# A minibinder on the loops of a bacterial DUF1697 protein

The surface covered by this binder consisted mostly of loops: a glycine-rich stretch near the target's N-terminus, a short serine-bearing turn and a longer loop further along the chain, with strand residues alongside. The target was a bacterial DUF1697 domain-containing protein, and the binder had 67 residues. Every structure and binding outcome described here was computed, not measured.

Target: MYLALLRGINVGGKAKLPMKELAAIFTACGATAVRTYIQSGNVVFEAKPHEAAEACVAKVTEEIAKQYGYPGRIVLRSTEELRETFTHNPFLKAGAVESTLHVYFLNDLPAAGAVKALDPLRSEPDAFAVHKRAVYLHLPNGMARTKLTNAYFDSKLKTVSTARNWNTIGKLLEMMEA

Starting binder: QEYELTPEGEAALRNFASSDPPPEDVASDLVNSKFSVDESTAILVRLFPDEDPRALRRLVERVAAQQ

Structure prediction before any mutation:
């Protein structure tokens, strides 16, 4: 079971991409058991082997760019990868309120030097922690005013990131394990 | 939309545009961040151009009343 996370699907295209059409595109590109969650570009699907999931995502990316003008990126996770992310939130373990928690899913594993160069004081009291291909965010004052942006981490970590709030991540993992 | 965003509103729009959040989460975040109902609605309309603007405003107003 795999998760595709589409970045900026509601704001990045020339035409609206209905979730039913997004699911149909995944199926046409070789995915099975395709389900979407909310209107936010969350797609759960089966593909075997892992290379087939990557190939499927590549084909979907081309198709939605062609049909809808969607210029964005698709981040791929397996069930195991999402479960690891879900079980390693240091801010949740420290008692942070779930509504203040977000994750930036990174497409690529960042270099250790790039991680060390991040400014931990950039957006106090907002905090972050990097673990593998995830950046955990604790945003006590919300996303609207934070300086811990996708653009900041994309630039510093030389990758593409896509954000989800903690509640969404829990629901997606539940769907993938069902 | 003709509403002119503040510099802070433009920054918020950029933050949400890169993360693909649902309208309810955006509305709550903006209200808790002390954006006006008018500016919050304007940001939501730009993020969700296919949603009914009046429904987006009612969402913002409902969230603001829960403060």
């Amino acid at each position: 079971m795999y998760l595709a996370l589409l970045r900026g699907i509601n704001v990045g295209g020339k035409a609206k991409l209905p979730m039913k059409e997004l699911a149909a595109i995944f199926t046409a590109c070789g995915a099975t058991a395709v389900r979407t969650y909310i209107q936010s570009g969350n797609v759960v699907f089966e593909a075997k082997p892992h290379e087939a999931a990557e190939a499927c995502v590549a084909k979907v990316t081309e198709e939605i760019a062609k049909q809808y003008g969607y210029p964005g990126r698709i981040v791929l996770r397996s069930t195991e990868e999402l479960r690891e992310t879900f079980t390693h939130n240091p801010f949740l373990k420290a008692g942070a309120v779930e509504s203040t928690l977000h994750v930036y899913f990174l497409n690529d594993l960042p270099a250790a030097g790039a991680v060390k160069a991040l400014d931990p004081l950039r957006s106090e009291p907002d905090a972050f922690a990097v673990h593998k291909r995830a950046v955990y965010l604790h945003l006590p004052n919300g996303m609207a005013r934070t300086k811990l942006t996708n653009a900041y981490f994309d630039s510093k970590l030389k990758t593409v990131s896509t954000a989800r709030n903690w509640n969404t991540i829990g629901k997606l993992l539940e769907m993938m394990e069902a | 939309q003709e509403y002119e965003l503040t510099p802070e509103g433009e920054a918020a729009l950029r933050n949400f545009a890169s993360s693909d959040p649902p309208p309810e989460d955006v509305a709550s975040d903006l209200v808790n961040s002390k954006f006006s109902v008018d500016e919050s609605t304007a940001i939501l309309v730009r993020l969700f151009p296919d949603e009914d603007p009046r429904a987006l405003r009612r969402l913002v107003e409902r969230v603001a009343a829960q403060q």

Each step applied one or more substitutions to the template, meaning the best design up to that point.

## The binder's loops and first two helices

The first step was F48P, at a binder loop phenylalanine with no steady hold on the target. The variant was predicted to bind far worse, and no reliable pose emerged. Lost contacts could not explain this, but the ring may have supported the binder's own fold.

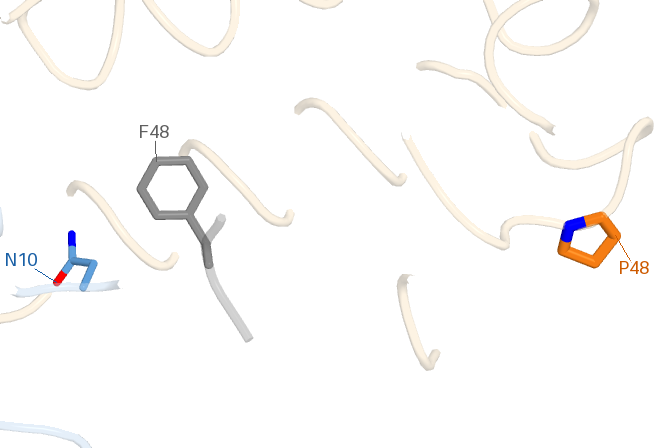
F48P near target Asn10, laid onto the template's pose, with the old side chain gray, the new one orange and target residues blue. In every panel, a dashed line is a polar contact in that particular model; only those that persist from model to model count as bonds in the text.

D20N changed a binder loop aspartate that rested on target Ser40 and hydrogen-bonded to it through its own backbone. It scored below the template and could not be placed with confidence. Asparagine keeps the shape but drops the charge, which suggested that the carboxylate mattered near target Arg164.

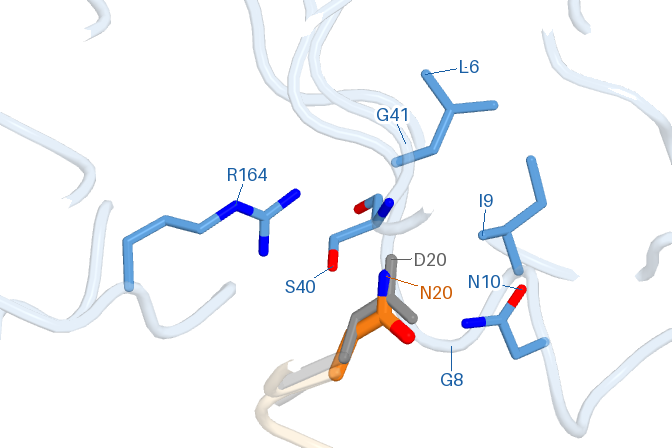
D20N overlaid on the template's pose, with target Gly8, Ser40 and Arg164.

Next, D20I was paired with P21A, at a proline that only grazed target Ser40. The pair was strongly disfavored by the calculation, leaving the docking uncertain. Losing the charge and loosening the loop were both plausible causes.

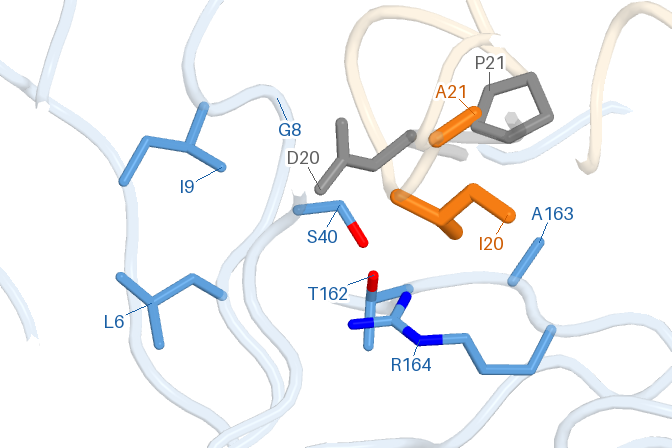
D20I and P21A with target Gly8, Ser40 and Arg164.

F16M replaced a ring in the binder's first helix that lay against target Met143 and Ala144. It was predicted to diminish binding sharply, and no dependable complex resulted. A flexible, unbranched chain may have filled that spot poorly.

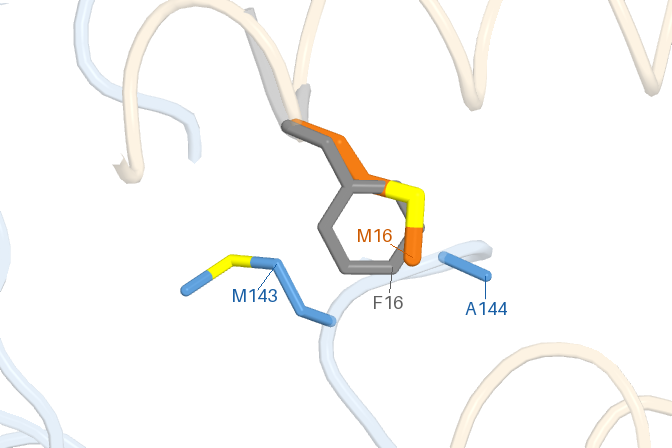
F16M set on the template's pose beside target Met143 and Ala144.

A12M and N15F came together. Binder Ala12 sat on target Ala144, while binder Asn15 hydrogen-bonded to the backbone of target Met143, Ala144 and Thr146. By the model, this variant was much less likely to bind, and its placement was unresolved. Phenylalanine cannot make those bonds and methionine may have crowded the alanine's site, though neither was tested alone.

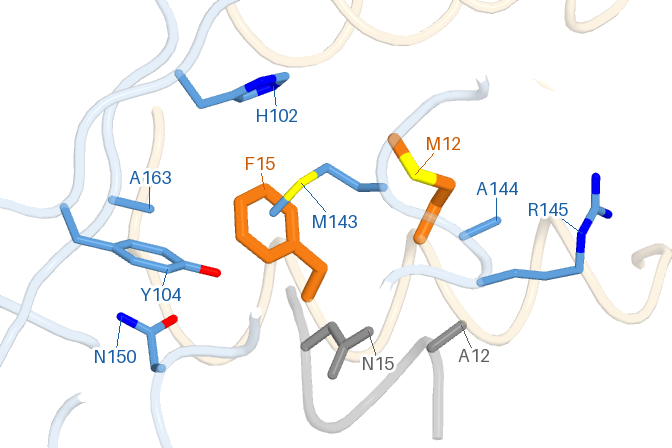
A12M and N15F with target Met143, Ala144 and Asn150.

S33W, in the second helix, replaced a serine that bonded to the backbone of target Asn141, lay against Arg145 and bonded to it through its own main chain. The variant was predicted to bind worse and had no trustworthy pose. Tryptophan was probably too bulky for so close an approach.

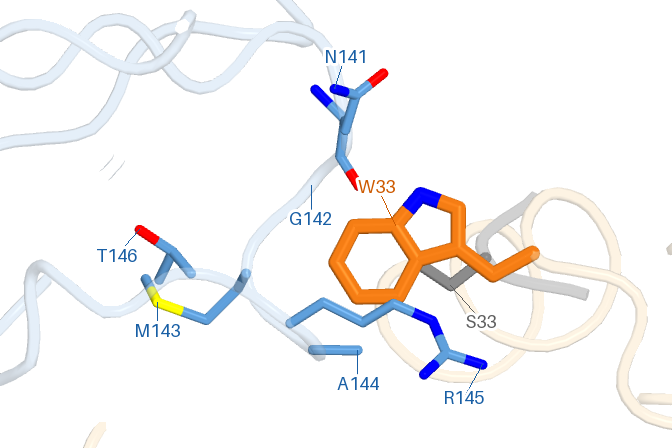
S33W superposed on the template's pose, with target Asn141 and Arg145.

D20S returned to the binder aspartate resting on target Ser40. It scored far below the template, without a settled binding mode. A small polar group was apparently no stand-in for the carboxylate.

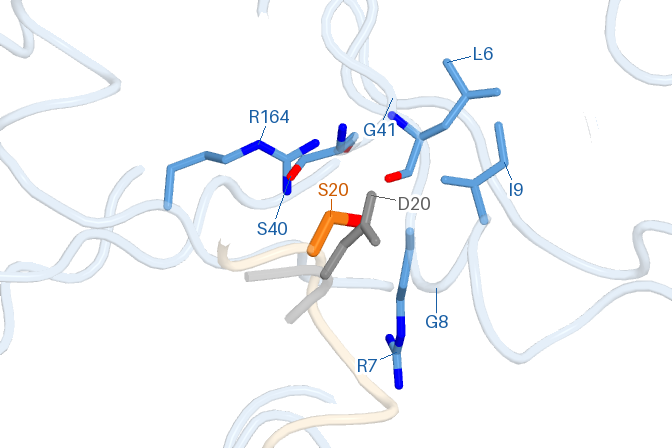
D20S shown in the template's pose, with target Gly8, Ser40 and Arg164.

D20M put a long nonpolar chain at that same Ser40 contact. The calculation disfavored it heavily and found no convincing pose. All the replacements tried here were uncharged, so a need for negative charge was the simplest reading.

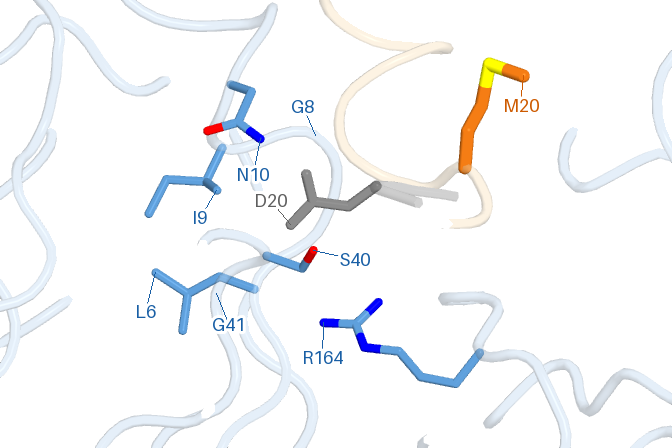
D20M mapped onto the template's pose, with target Gly8, Ser40 and Arg164.

## Around the target's glycine-rich loop

P49S altered a binder loop proline that just brushed target Asn10. It was predicted to boost binding and became the template. The serine made no lasting contact, so the interface offered no explanation; the binder's loop may simply have sat more comfortably.

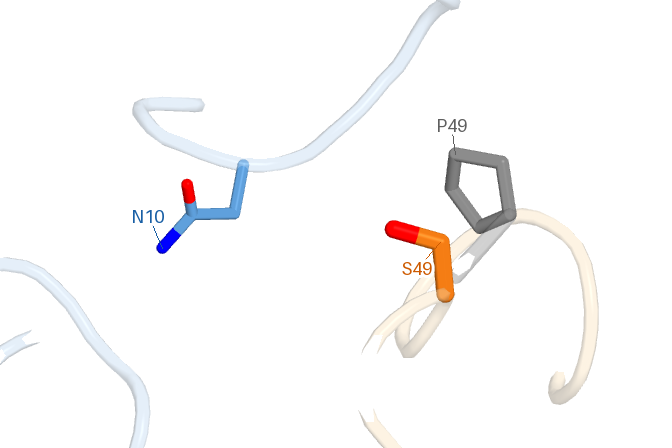
P49S beside target Asn10.

A17M lengthened a first-helix alanine that touched target Val11 and shared a main-chain hydrogen bond with Gly8. It scored about level with the template and was not kept. The methionine only skimmed target Gly8, Val11 and Gly12, apparently offering little in exchange for the alanine's contacts.

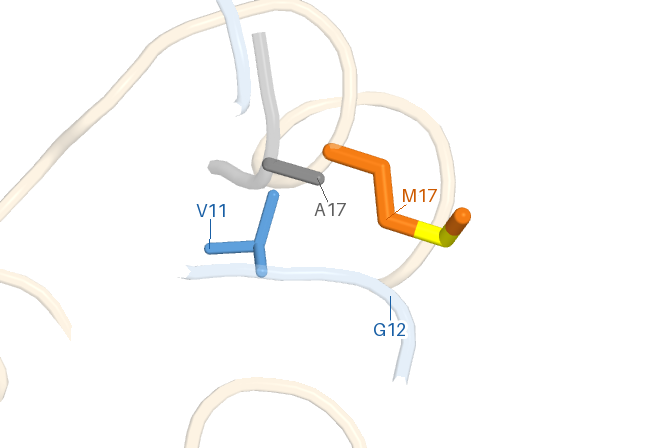
A17M with target Val11 and Gly12.

The following step combined A17M, at that same Val11 contact, with S28V, at a second-helix serine that had no consistent target partner. This pair scored above the template, and both were carried forward. Met17 lightly touched target Val11 and Gly12, while Val28 stayed clear of the interface.

Elsewhere, binder Asp20 settled against target Gly8 but lost a salt bridge to Arg164. Binder Leu47 traded packing on Val11 for a main-chain bond to Gly12, and binder Ser18 lost a bond to Asn150. Since A17M alone had been neutral, the valine probably contributed, by itself or with Met17, perhaps through the binder's internal packing.

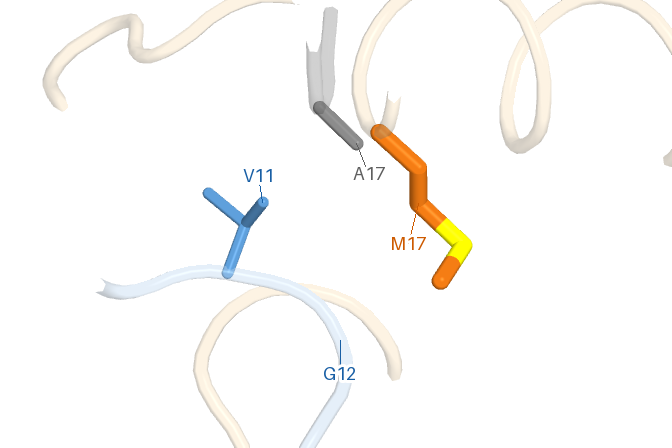
A17M, from the pair with S28V, beside target Val11 and Gly12.

## The turn between the first two helices

S18N, S19A, P21L and D25A arrived together. Binder Ser18 lay on target Asn150 and bonded through its backbone to Arg7. Ser19 and Pro21 made only glancing contacts, including target Ala163 and Ser40 respectively, and Asp25 hydrogen-bonded to target Asn165. The combination was favored by the calculation and became the template.

Asn18 now bonded to target Arg7 and lay against both it and Asn150. Ala19 met Met143, Leu21 spread across His102, Met143 and Asn165, and Ala25 hardly reached Asn165. Binder Asp20 gave up packing on Gly8 and Ser40 and a bond to Gly41, but gained bonds to Thr162 and the Gly8 backbone, plus contact with Arg164. Added nonpolar burial may have outweighed the lost bonds, though no single substitution could take the credit.

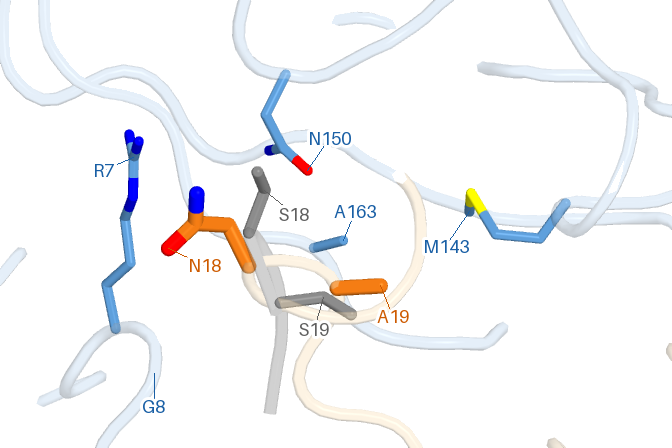
S18N and S19A with target Arg7, Met143 and Asn150.

## The helices on either side of the site

M17Q and R46L changed the binder methionine now lying on target Gly12 and a third-helix arginine that skirted Gly12 and Gly13. The variant was predicted to bind worse. Gln17 shifted to target Val11, Leu46 remained marginal, and binder Asp20 lost its bond to Thr162. A polar amide may have suited this patch less well, but the arginine's removal could equally have been responsible.

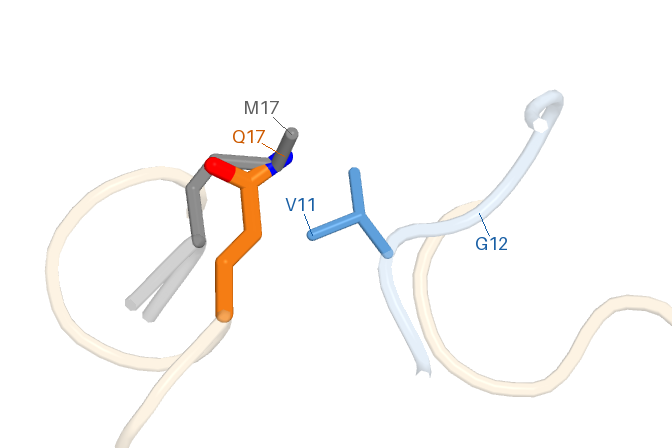
M17Q with target Val11 and Gly12.

N18L replaced the binder asparagine that bonded to target Arg7 and touched Asn150. Predicted binding was essentially unchanged, and the template stayed. Leucine kept only the Asn150 contact, while binder Met17 came off Gly12. The asparagine's bond therefore seemed dispensable.

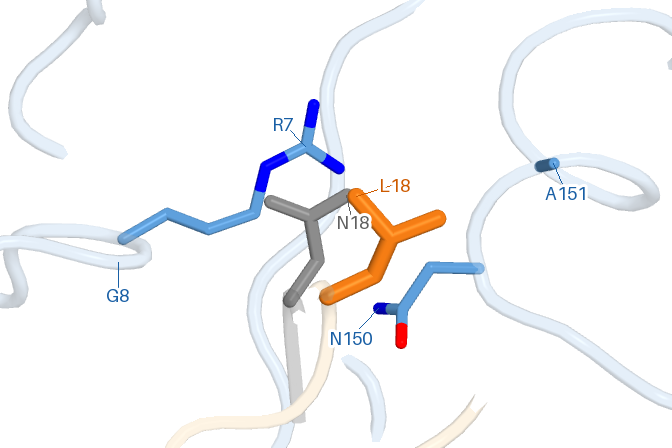
N18L with target Arg7 and Asn150.

E8L was then combined with D29F. Binder Glu8 scarcely reached target Arg145, whereas binder Asp29 lay against Gly142 and Met143 and bonded to the backbone of Met143 and Ala144. The pair was predicted to diminish binding severely, and no credible pose remained. Replacing a backbone-binding carboxylate with a bulky ring was the likelier cause, although it was not isolated.

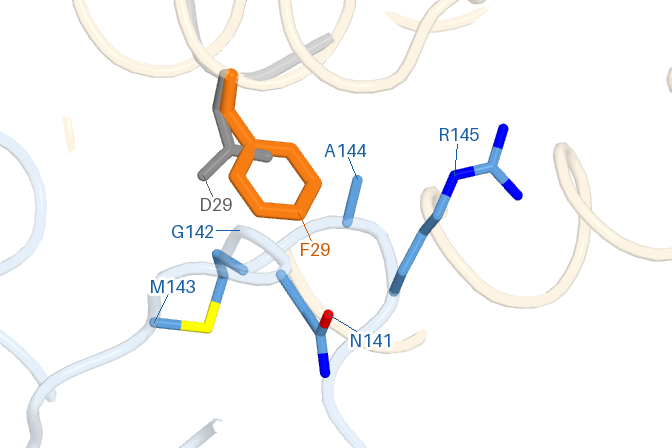
D29F placed on the template's pose, with target Gly142, Met143 and Ala144.

L47E put a charge on a third-helix leucine that touched target Val11 and shared a main-chain bond with Gly12. The model rated it less likely to bind. Glutamate still touched Val11, but the bond disappeared. Binder Met17 moved from Gly12 to Val11, Asp20 left Arg7, and Leu21 left His102. A carboxylate beside a valine may have nudged the whole binder out of register.

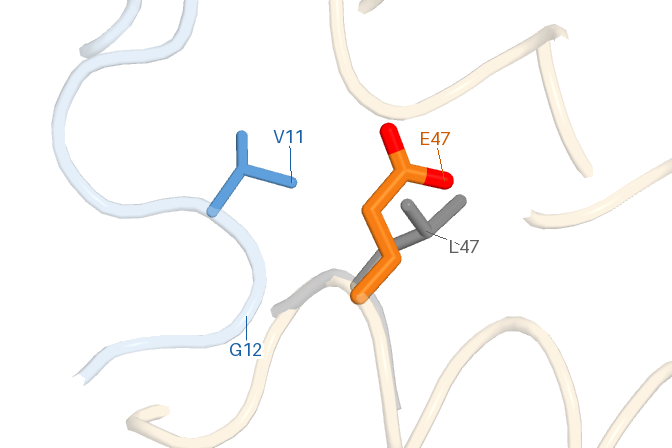
L47E with target Val11 and Gly12.

F16L revisited the binder ring lying on target Met143 and Ala144. The variant was predicted to bind better and became the template. Leucine kept both partners, and binder Asn15 gained packing on Ala144, although Asp20 lost its bond to Thr162. Methionine had fared badly here on an earlier template, so greasiness alone seemed insufficient. A compact branched chain may have kept the ring's firm fit while letting the helix sit closer.

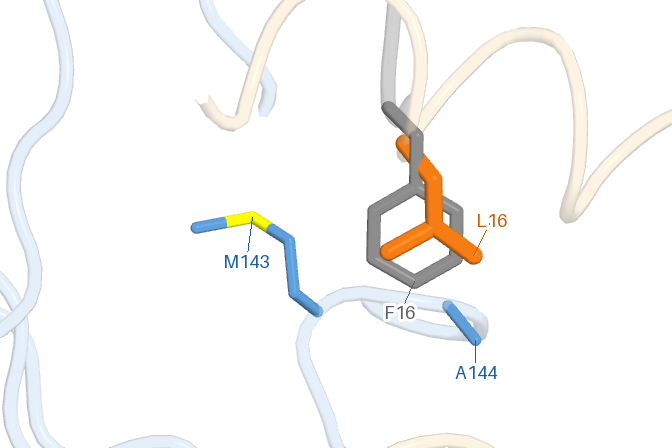
F16L with target Met143 and Ala144.

N15M and L47Y changed the binder asparagine bonded to the backbone of target Met143, Ala144 and Thr146, and the leucine whose main chain bonded to Gly12. The result scored far below the template. Met15 lay against Met143, Ala144 and Thr149, and Tyr47 touched Val11, but neither retained the hydrogen bonds. Binder Ala19 also left Met143, while Asp20 regained packing on Ser40. Nonpolar contact apparently could not repay the lost bonds, though the two substitutions were not separated.

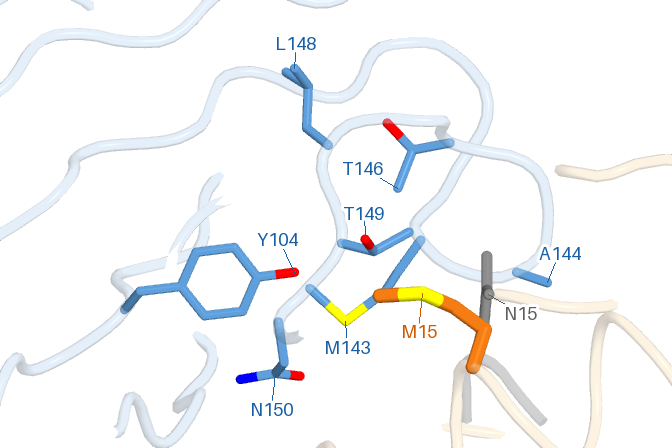
N15M with target Met143, Ala144, Thr146 and Thr149.

## What this surface wants

The best design was the template produced by F16L, which also carried A17M, S18N, S19A, P21L, D25A, S28V and P49S. It was predicted to bind far better than the starting binder, with a confidently modelled interface.

Final binder: QEYELTPEGEAALRNLMNADLPPEAVAVDLVNSKFSVDESTAILVRLFSDEDPRALRRLVERVAAQQ

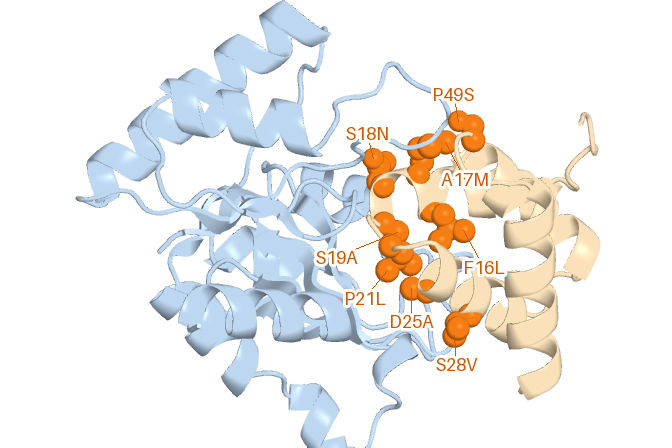
The final complex, with the target pale blue, the binder pale orange and side chains that differ from the start as orange spheres.

The predictions favored small polar side chains that satisfy the target's exposed loop backbone. Binder Asn15, Asp29 and Ser33 did this between target Asn141 and Thr146, although Asn15 and Asp29 were only ever changed alongside other residues. Position 20 called for aspartate, which in the final model bonded to target Gly8 and Ser40 and formed a salt bridge with Arg164.

Around these anchors, the calculations favored well-fitted nonpolar residues, most clearly binder Leu16 on target Met143 and Ala144. The best design also placed Ala12 on target Ala144, Ala19 on Met143, Leu21 on His102 and Asn165, Pro22 on Ile38, and Met17 and Leu47 at Gly12. Binder Phe35 and Asp50 met target Arg145 and Lys16 but went untested, and position 18 accepted either asparagine or leucine.

The changes to avoid, by these predictions, were an uncharged residue at binder position 20, large hydrophobic groups in place of the polar anchors, methionine at 16, glutamate at 47 and proline at 48.